# Mutating a nanobody against a DUF3223 protein

The surface this nanobody covers is a patch of helices, loops and a short stretch of strand on a DUF3223 domain-containing protein from Betaproteobacteria. All structures here are computed, and every binding outcome is inferred from them rather than measured.

Target sequence: MGRAISITLGAHLFKIKYDLIRFIREVVDRYQVGDYLNAEDTRFCMTLFESHSNYPDKLAPGVARIQLLIQEKGSRGFQIHKLDGTSGNISWTDCVNNRE

Starting nanobody: QVQLVESGGGLVQAGDSLTLSCAASGRTSGIFVTGWFRQHPGKEREFVASISSINGATYYADSVKGRFTISRDDVKNMVYLQMNSLKPEDTAVYYCAAVVLTPGGRRGSYKKYWGQGTQVTVSS

In silico complex, binder last:
Amino acid sequence: MGRAISITLGAHLFKIKYDLIRFIREVVDRYQVGDYLNAEDTRFCMTLFESHSNYPDKLAPGVARIQLLIQEKGSRGFQIHKLDGTSGNISWTDCVNNRE
Amino acid sequence: QVQLVESGGGLVQAGDSLTLSCAASGRTSGIFVTGWFRQHPGKEREFVASISSINGATYYADSVKGRFTISRDDVKNMVYLQMNSLKPEDTAVYYCAAVVLTPGGRRGSYKKYWGQGTQVTVSS
Repeated sequence: MGRAISITLGAHLFKIKYDLIRFIREVVDRYQVGDYLNAEDTRFCMTLFESHSNYPDKLAPGVARIQLLIQEKGSRGFQIHKLDGTSGNISWTDCVNNRE
Repeated sequence: QVQLVESGGGLVQAGDSLTLSCAASGRTSGIFVTGWFRQHPGKEREFVASISSINGATYYADSVKGRFTISRDDVKNMVYLQMNSLKPEDTAVYYCAAVVLTPGGRRGSYKKYWGQGTQVTVSS
């Protein structure tokens, strides 16, 4: 169930949380496992990731690109590749829920 | 298709300040993140600082935190590194780097561009 609050991420306005979740799933569904996100989806995800519970440290020392991968549990999720050559998973569900 | 030119390096004494500049030209609208790296004699390049073109978020290596500040001027396509309280350990060639994301239909690719570097030498 979506909450009745507006959420703005970059140029996108979402009237309820469910609309944001639907949009994120559409982003995910555009890609195959192993694909890197295009420029537009990368920019969107960067604004979404600002809501992560461990932001800004989660993104340190800076995101270079974002990849769609299979997580250990078998779900599709985002892998962030960082400027120091390291990488890590980032939960978009955390980002959505942490806006409360 | 992006060119980066660093400037502002030089010889200074410990405790001094310097400002490095990185001028970007070419197809700069696709720059996603800009950073500074440095290379000490005989060592590999190491991360110094970065700034996101998306939200202006900045990150610093622990060795420079509190002494260095990265900033940008979007009108001039410039990124700056203000270096305060310089130490002999900061002696290195400093490189500007930019990551550009290119559209690839359903999926994207990226390209990293480097400047030629500017020498910073800090004497004790």

Residues are numbered sequentially along each chain, not by an antibody scheme. Each step mutates the running best, initially the starting nanobody.

## 1. S50V

Is my colleague right that S50V binds more poorly than the running best?

Prediction: Yes, far more poorly. Ser50 in the binder's CDR2 hydrogen-bonds to the backbone of target Pro61, whereas the valine variant has no reliable pose. Losing the hydroxyl may be the cause.

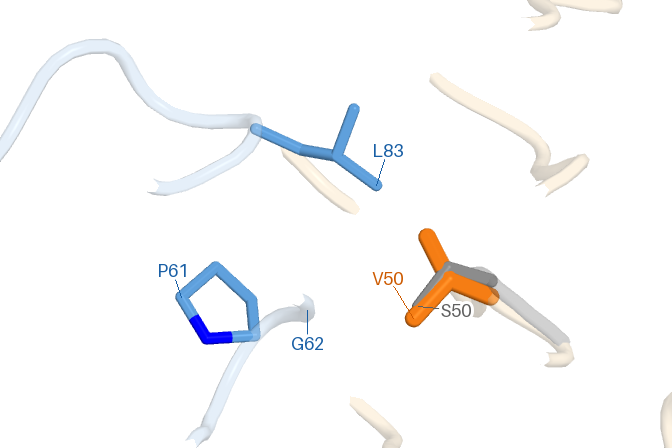
S50V, with the old side chain gray, the new one orange, and target Pro61, Gly62 and Leu83 blue. Here and below, any dashes link polar atoms that lie close in one sampled model; the text follows the consensus of the predictions, so the two can differ.

## 2. S50D

If S50D were the only difference, would binding remain the same?

Prediction: No, it would fall sharply. The binder cannot be placed with confidence. Aspartate is polar, but when charged it cannot donate serine's hydrogen bond to target Pro61, so polarity alone seems insufficient.

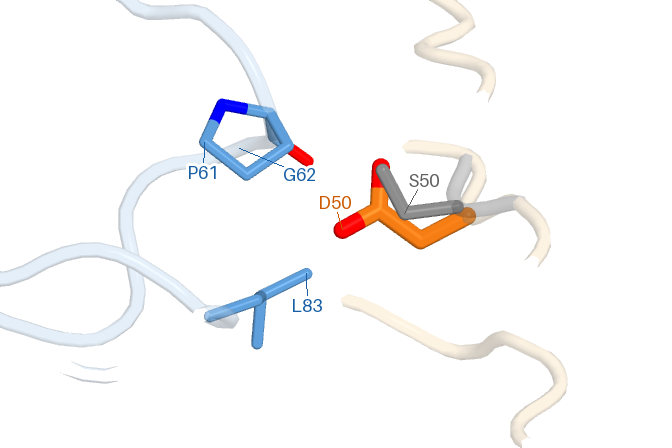
S50D laid onto the earlier pose, beside target Pro61, Gly62 and Leu83.

## 3. P103S

Does P103S gain or lose affinity?

Prediction: Neither; affinity is about unchanged. This CDR3 position makes no lasting target contact as proline or serine, which probably explains the tolerance.

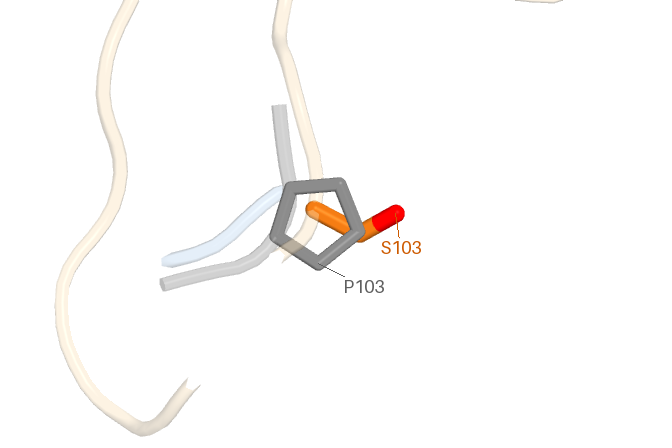
P103S, with no target residue close enough to draw.

## 4. I31Q

Could you let me know whether I31Q is likely to hurt the interaction?

Prediction: No, it probably stays the same. Either side chain in CDR1 only grazes target Arg43. Binder Val99 gains contact with target Ala64, without evident benefit.

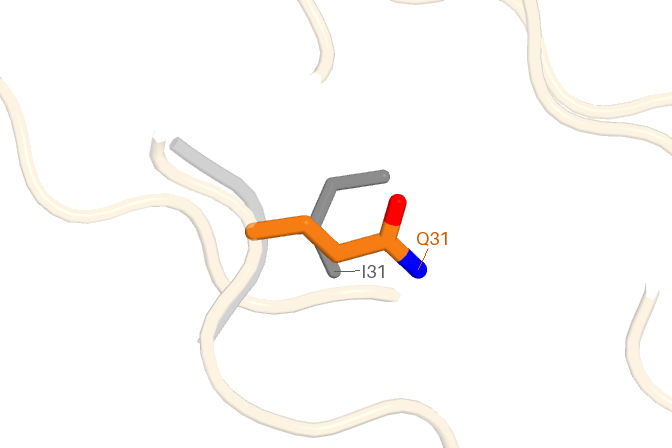
I31Q, with no target residue within drawing range.

## 5. S50R

Does S50R weaken binding, as my colleague thinks?

Prediction: Yes, greatly. No convincing pose emerges. Arginine can donate hydrogen bonds but is probably too long to replace serine against target Pro61. Together, the replacements suggest a need for a small donor.

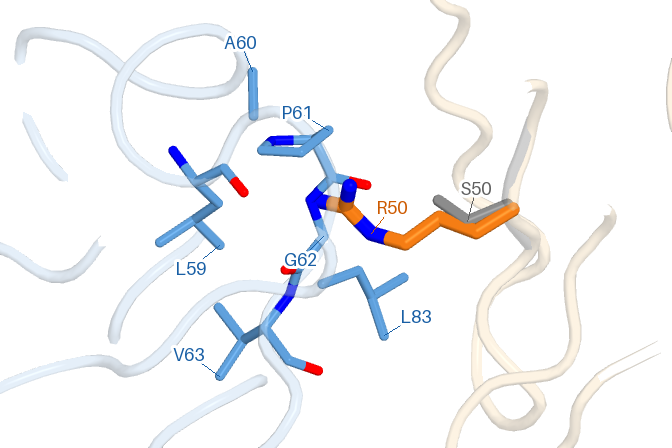
S50R laid onto the earlier pose, beside target Leu59 through Val63 and Leu83.

## 6. R107N

With R107N alone, would binding stay the same?

Prediction: Yes, roughly. Arg107 in CDR3 forms a salt bridge with target Asp35. Asparagine loses that bridge but still touches Asp35 and hydrogen-bonds to the backbone of target Tyr36, while binder Arg106 meets target Tyr31. These gains may offset the loss.

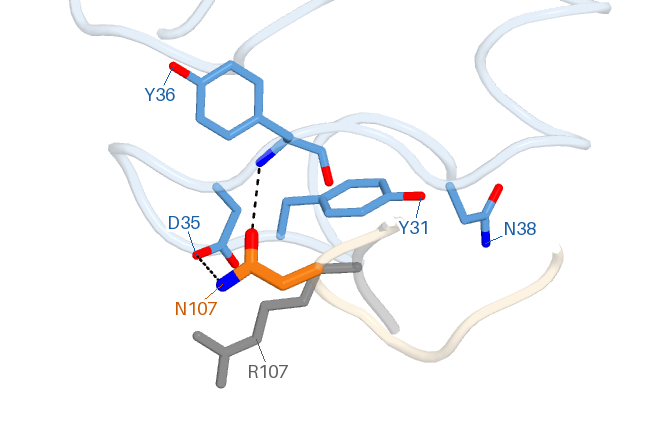
R107N beside target Tyr31, Asp35, Tyr36 and Asn38.

## 7. S29L

Can you tell me whether S29L gains or loses affinity?

Prediction: Neither, to any clear degree. Serine and leucine alike merely brush target Arg43 from CDR1, so the added hydrophobic bulk apparently goes unused. The starting nanobody remains the running best.

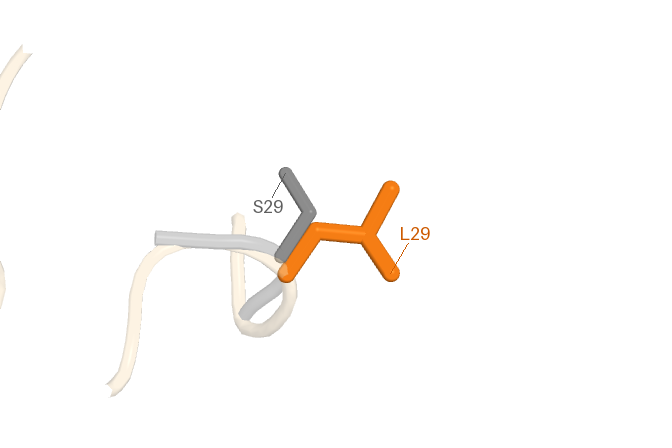
S29L, with no target residue near enough to show.

## 8. I54V

Is I54V likely to hurt the interaction?

Prediction: No, it should help. Ile54 in CDR2 rests against target Arg43; valine keeps that contact and adds target Met46. Being one carbon smaller may let it settle closer to the helix. I54V joins the running best.

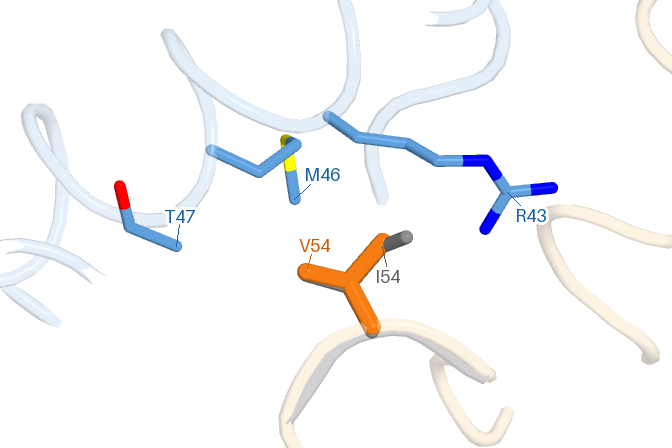
I54V beside target Arg43, Met46 and Thr47.

## 9. G108Y

My colleague expects G108Y to bind more poorly. Do you agree?

Prediction: Yes, by a wide margin. Gly108 in CDR3 shares a backbone-to-backbone hydrogen bond with target Tyr36, while tyrosine holds no stable contact. Glycine may permit a loop shape or close approach that a bulky residue prevents.

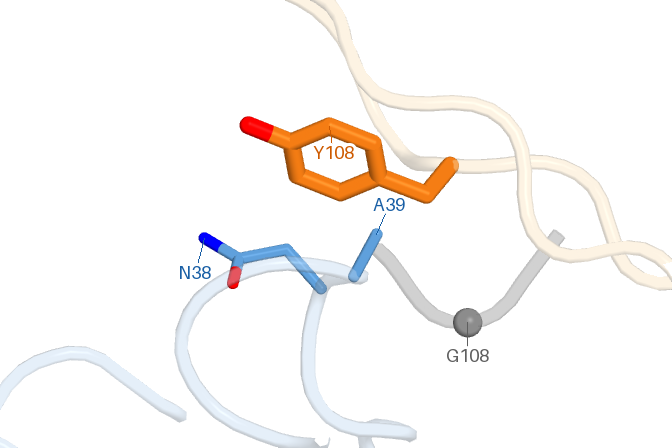
G108Y, with the old binder laid onto the new pose, near target Asn38 and Ala39.

## 10. S52A

Would binding remain the same with only S52A?

Prediction: Yes, about the same. Ser52 in CDR2 hardly reaches target Met46, and alanine makes no persistent contact. This hydroxyl appears to contribute little, and the running best is unchanged.

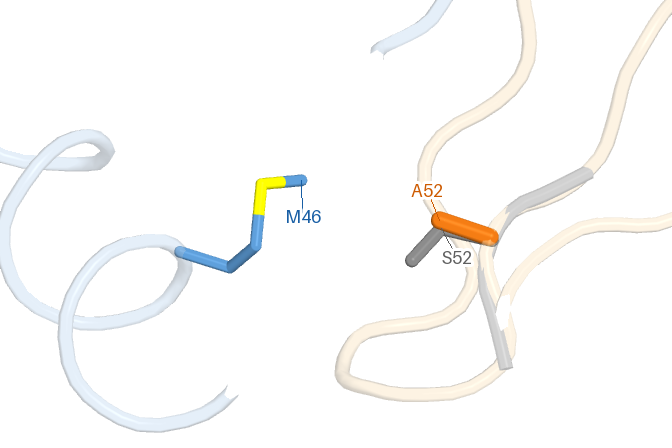
S52A beside target Met46.

## 11. I31N

Does affinity rise or fall with I31N?

Prediction: It falls steeply. Binder Ile31 only skims target Arg43, whereas Asn31 hydrogen-bonds to it through its own backbone. The contacts do not explain the loss.

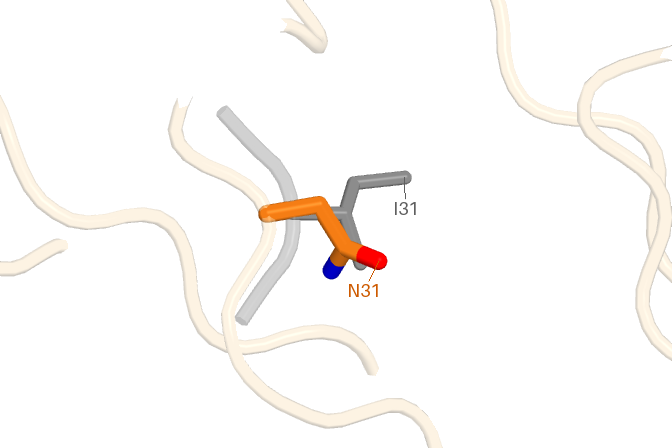
I31N, with no target residue close enough to appear.

## 12. S52Q

Would you expect S52Q to harm the interaction?

Prediction: No, it should improve it. Where serine scarcely meets target Met46, glutamine lies against Met46 and Val63 and hydrogen-bonds to the Val63 backbone. Its length and amide tip plausibly supply what serine and alanine lack. Binder Phe37 also gains contact with target Asp84, and binder Lys112 bonds to the backbone of target Leu83. S52Q is carried forward.

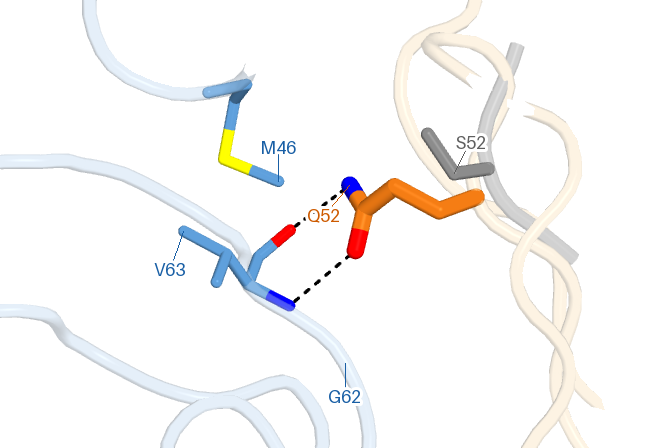
S52Q beside target Met46, Gly62 and Val63.

## 13. Q52W

Is it true that Q52W binds more poorly than the running best?

Prediction: Yes, much more poorly. Tryptophan touches target Met46, Gly62 and Val63 but loses glutamine's bond to the Val63 backbone. Binder Phe37 also parts from target Asp84, and binder Val54 from Met46, suggesting that the large ring disturbs the wider fit.

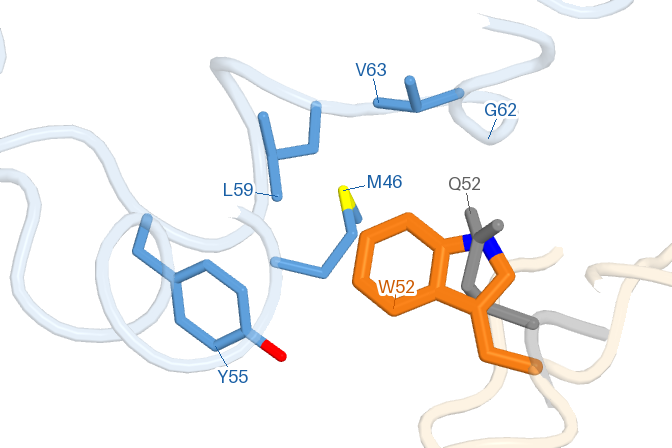
Q52W beside target Met46, Tyr55, Leu59, Gly62 and Val63.

## 14. P103S

If P103S were made in the current running best, would binding hold steady?

Prediction: Yes, approximately. Both proline and serine now lightly touch target Ala39, so the position still seems peripheral. Proline stays.

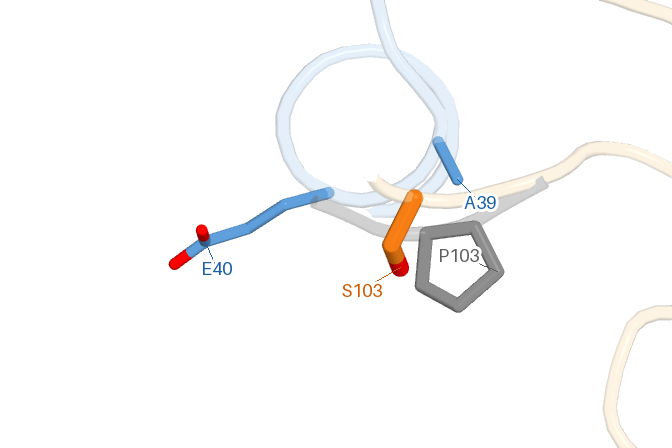
P103S beside target Ala39 and Glu40.

## 15. N55G

Does the N55G variant gain or lose affinity?

Prediction: It gains affinity. Asn55 in CDR2 lies against target Glu50 and hydrogen-bonds to it and to target Tyr55; glycine bonds only to Glu50, through its own backbone. Binder Phe37 loses target Asp84, but binder Ser53 and the backbones of binder Gly30 and Ile31 gain hydrogen bonds to target Arg43. Removing the side chain may let both loops seat better on the helix. N55G is kept.

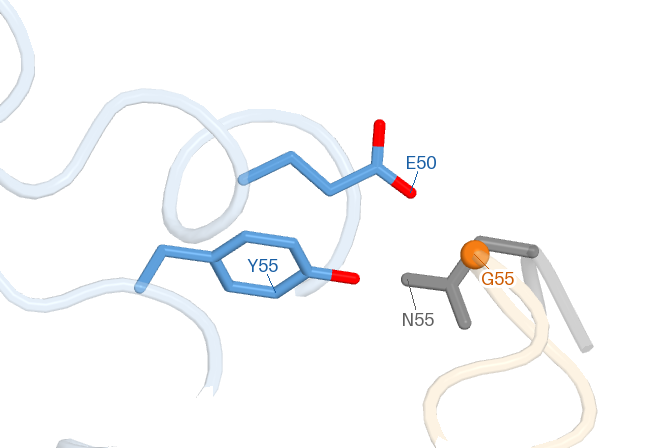
N55G beside target Glu50 and Tyr55.

## 16. R106G

Could you say whether R106G is likely to hurt?

Prediction: No, binding probably stays similar. Arg106 in CDR3 has no consistent contact in the running best, and glycine just grazes target Tyr31 and Tyr36. Binder Ile31 loses its backbone bond to target Arg43, apparently at little cost. Arginine stays.

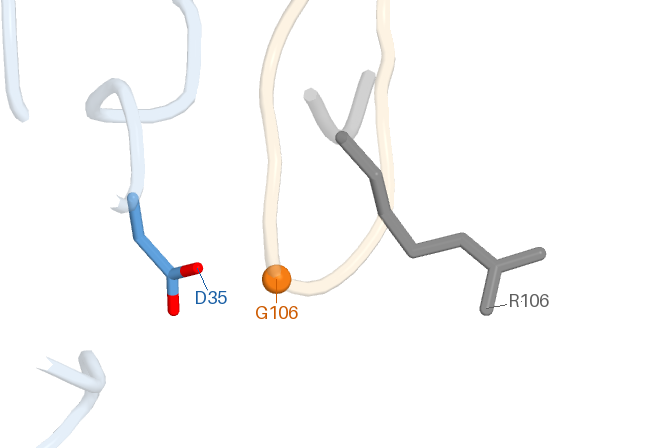
R106G, with the old binder laid onto the new pose, near target Asp35.

## 17. Y59R

My colleague suspects that Y59R weakens binding. Is that so?

Prediction: Yes, severely. Tyr59 in CDR2 lies along target Pro56 and Leu59 through Gly62, hydrogen-bonding to the Pro56 backbone. Arginine retains only Ala60 and Pro61, and binder Gly55 loses its bond to target Glu50. A flexible, charged chain probably covers this loop less well than a flat ring.

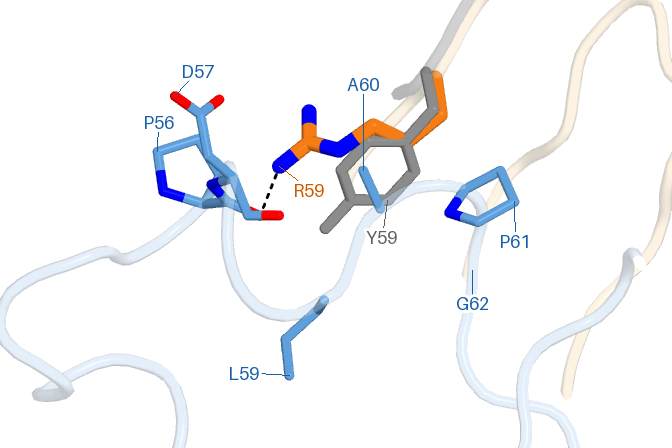
Y59R beside target Pro56, Asp57 and Leu59 through Gly62.

## What this target wants

The overall best carries I54V, S52Q and N55G. It is predicted to bind far better than the start, with a confidently modelled interface.

Final nanobody: QVQLVESGGGLVQAGDSLTLSCAASGRTSGIFVTGWFRQHPGKEREFVASIQSVGGATYYADSVKGRFTISRDDVKNMVYLQMNSLKPEDTAVYYCAAVVLTPGGRRGSYKKYWGQGTQVTVSS

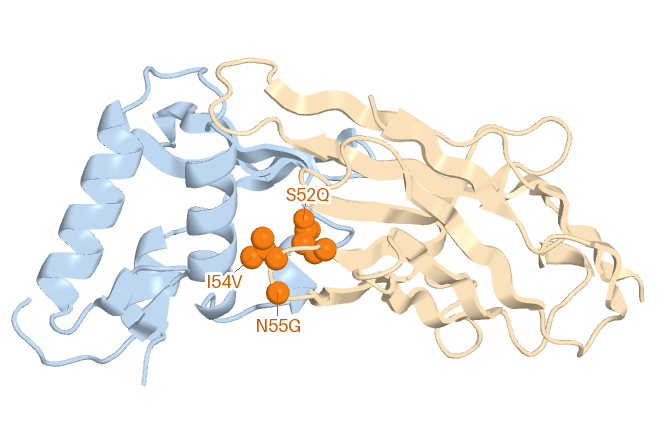
The final complex, with the target pale blue, the binder pale orange and the changes S52Q, I54V and N55G as orange spheres.

The predictions favor a CDR2 that hydrogen-bonds to the target's loop backbone: small Ser50 to target Pro61, longer Gln52 to target Val63, and aromatic Tyr59 to target Pro56. Against the target helix bearing Arg43, Met46 and Glu50, they favor compact Val54 and Gly55 in the binder. Binder Phe32, Phe47, Leu101 and Tyr110 add packing, though no step tests them.

The predictions disfavor valine, aspartate or arginine at binder position 50, tryptophan at 52, arginine at 59, tyrosine at 108 and, for unclear reasons, asparagine at 31. The mutations tried at 29, 103, 106 and 107 leave expected binding about the same.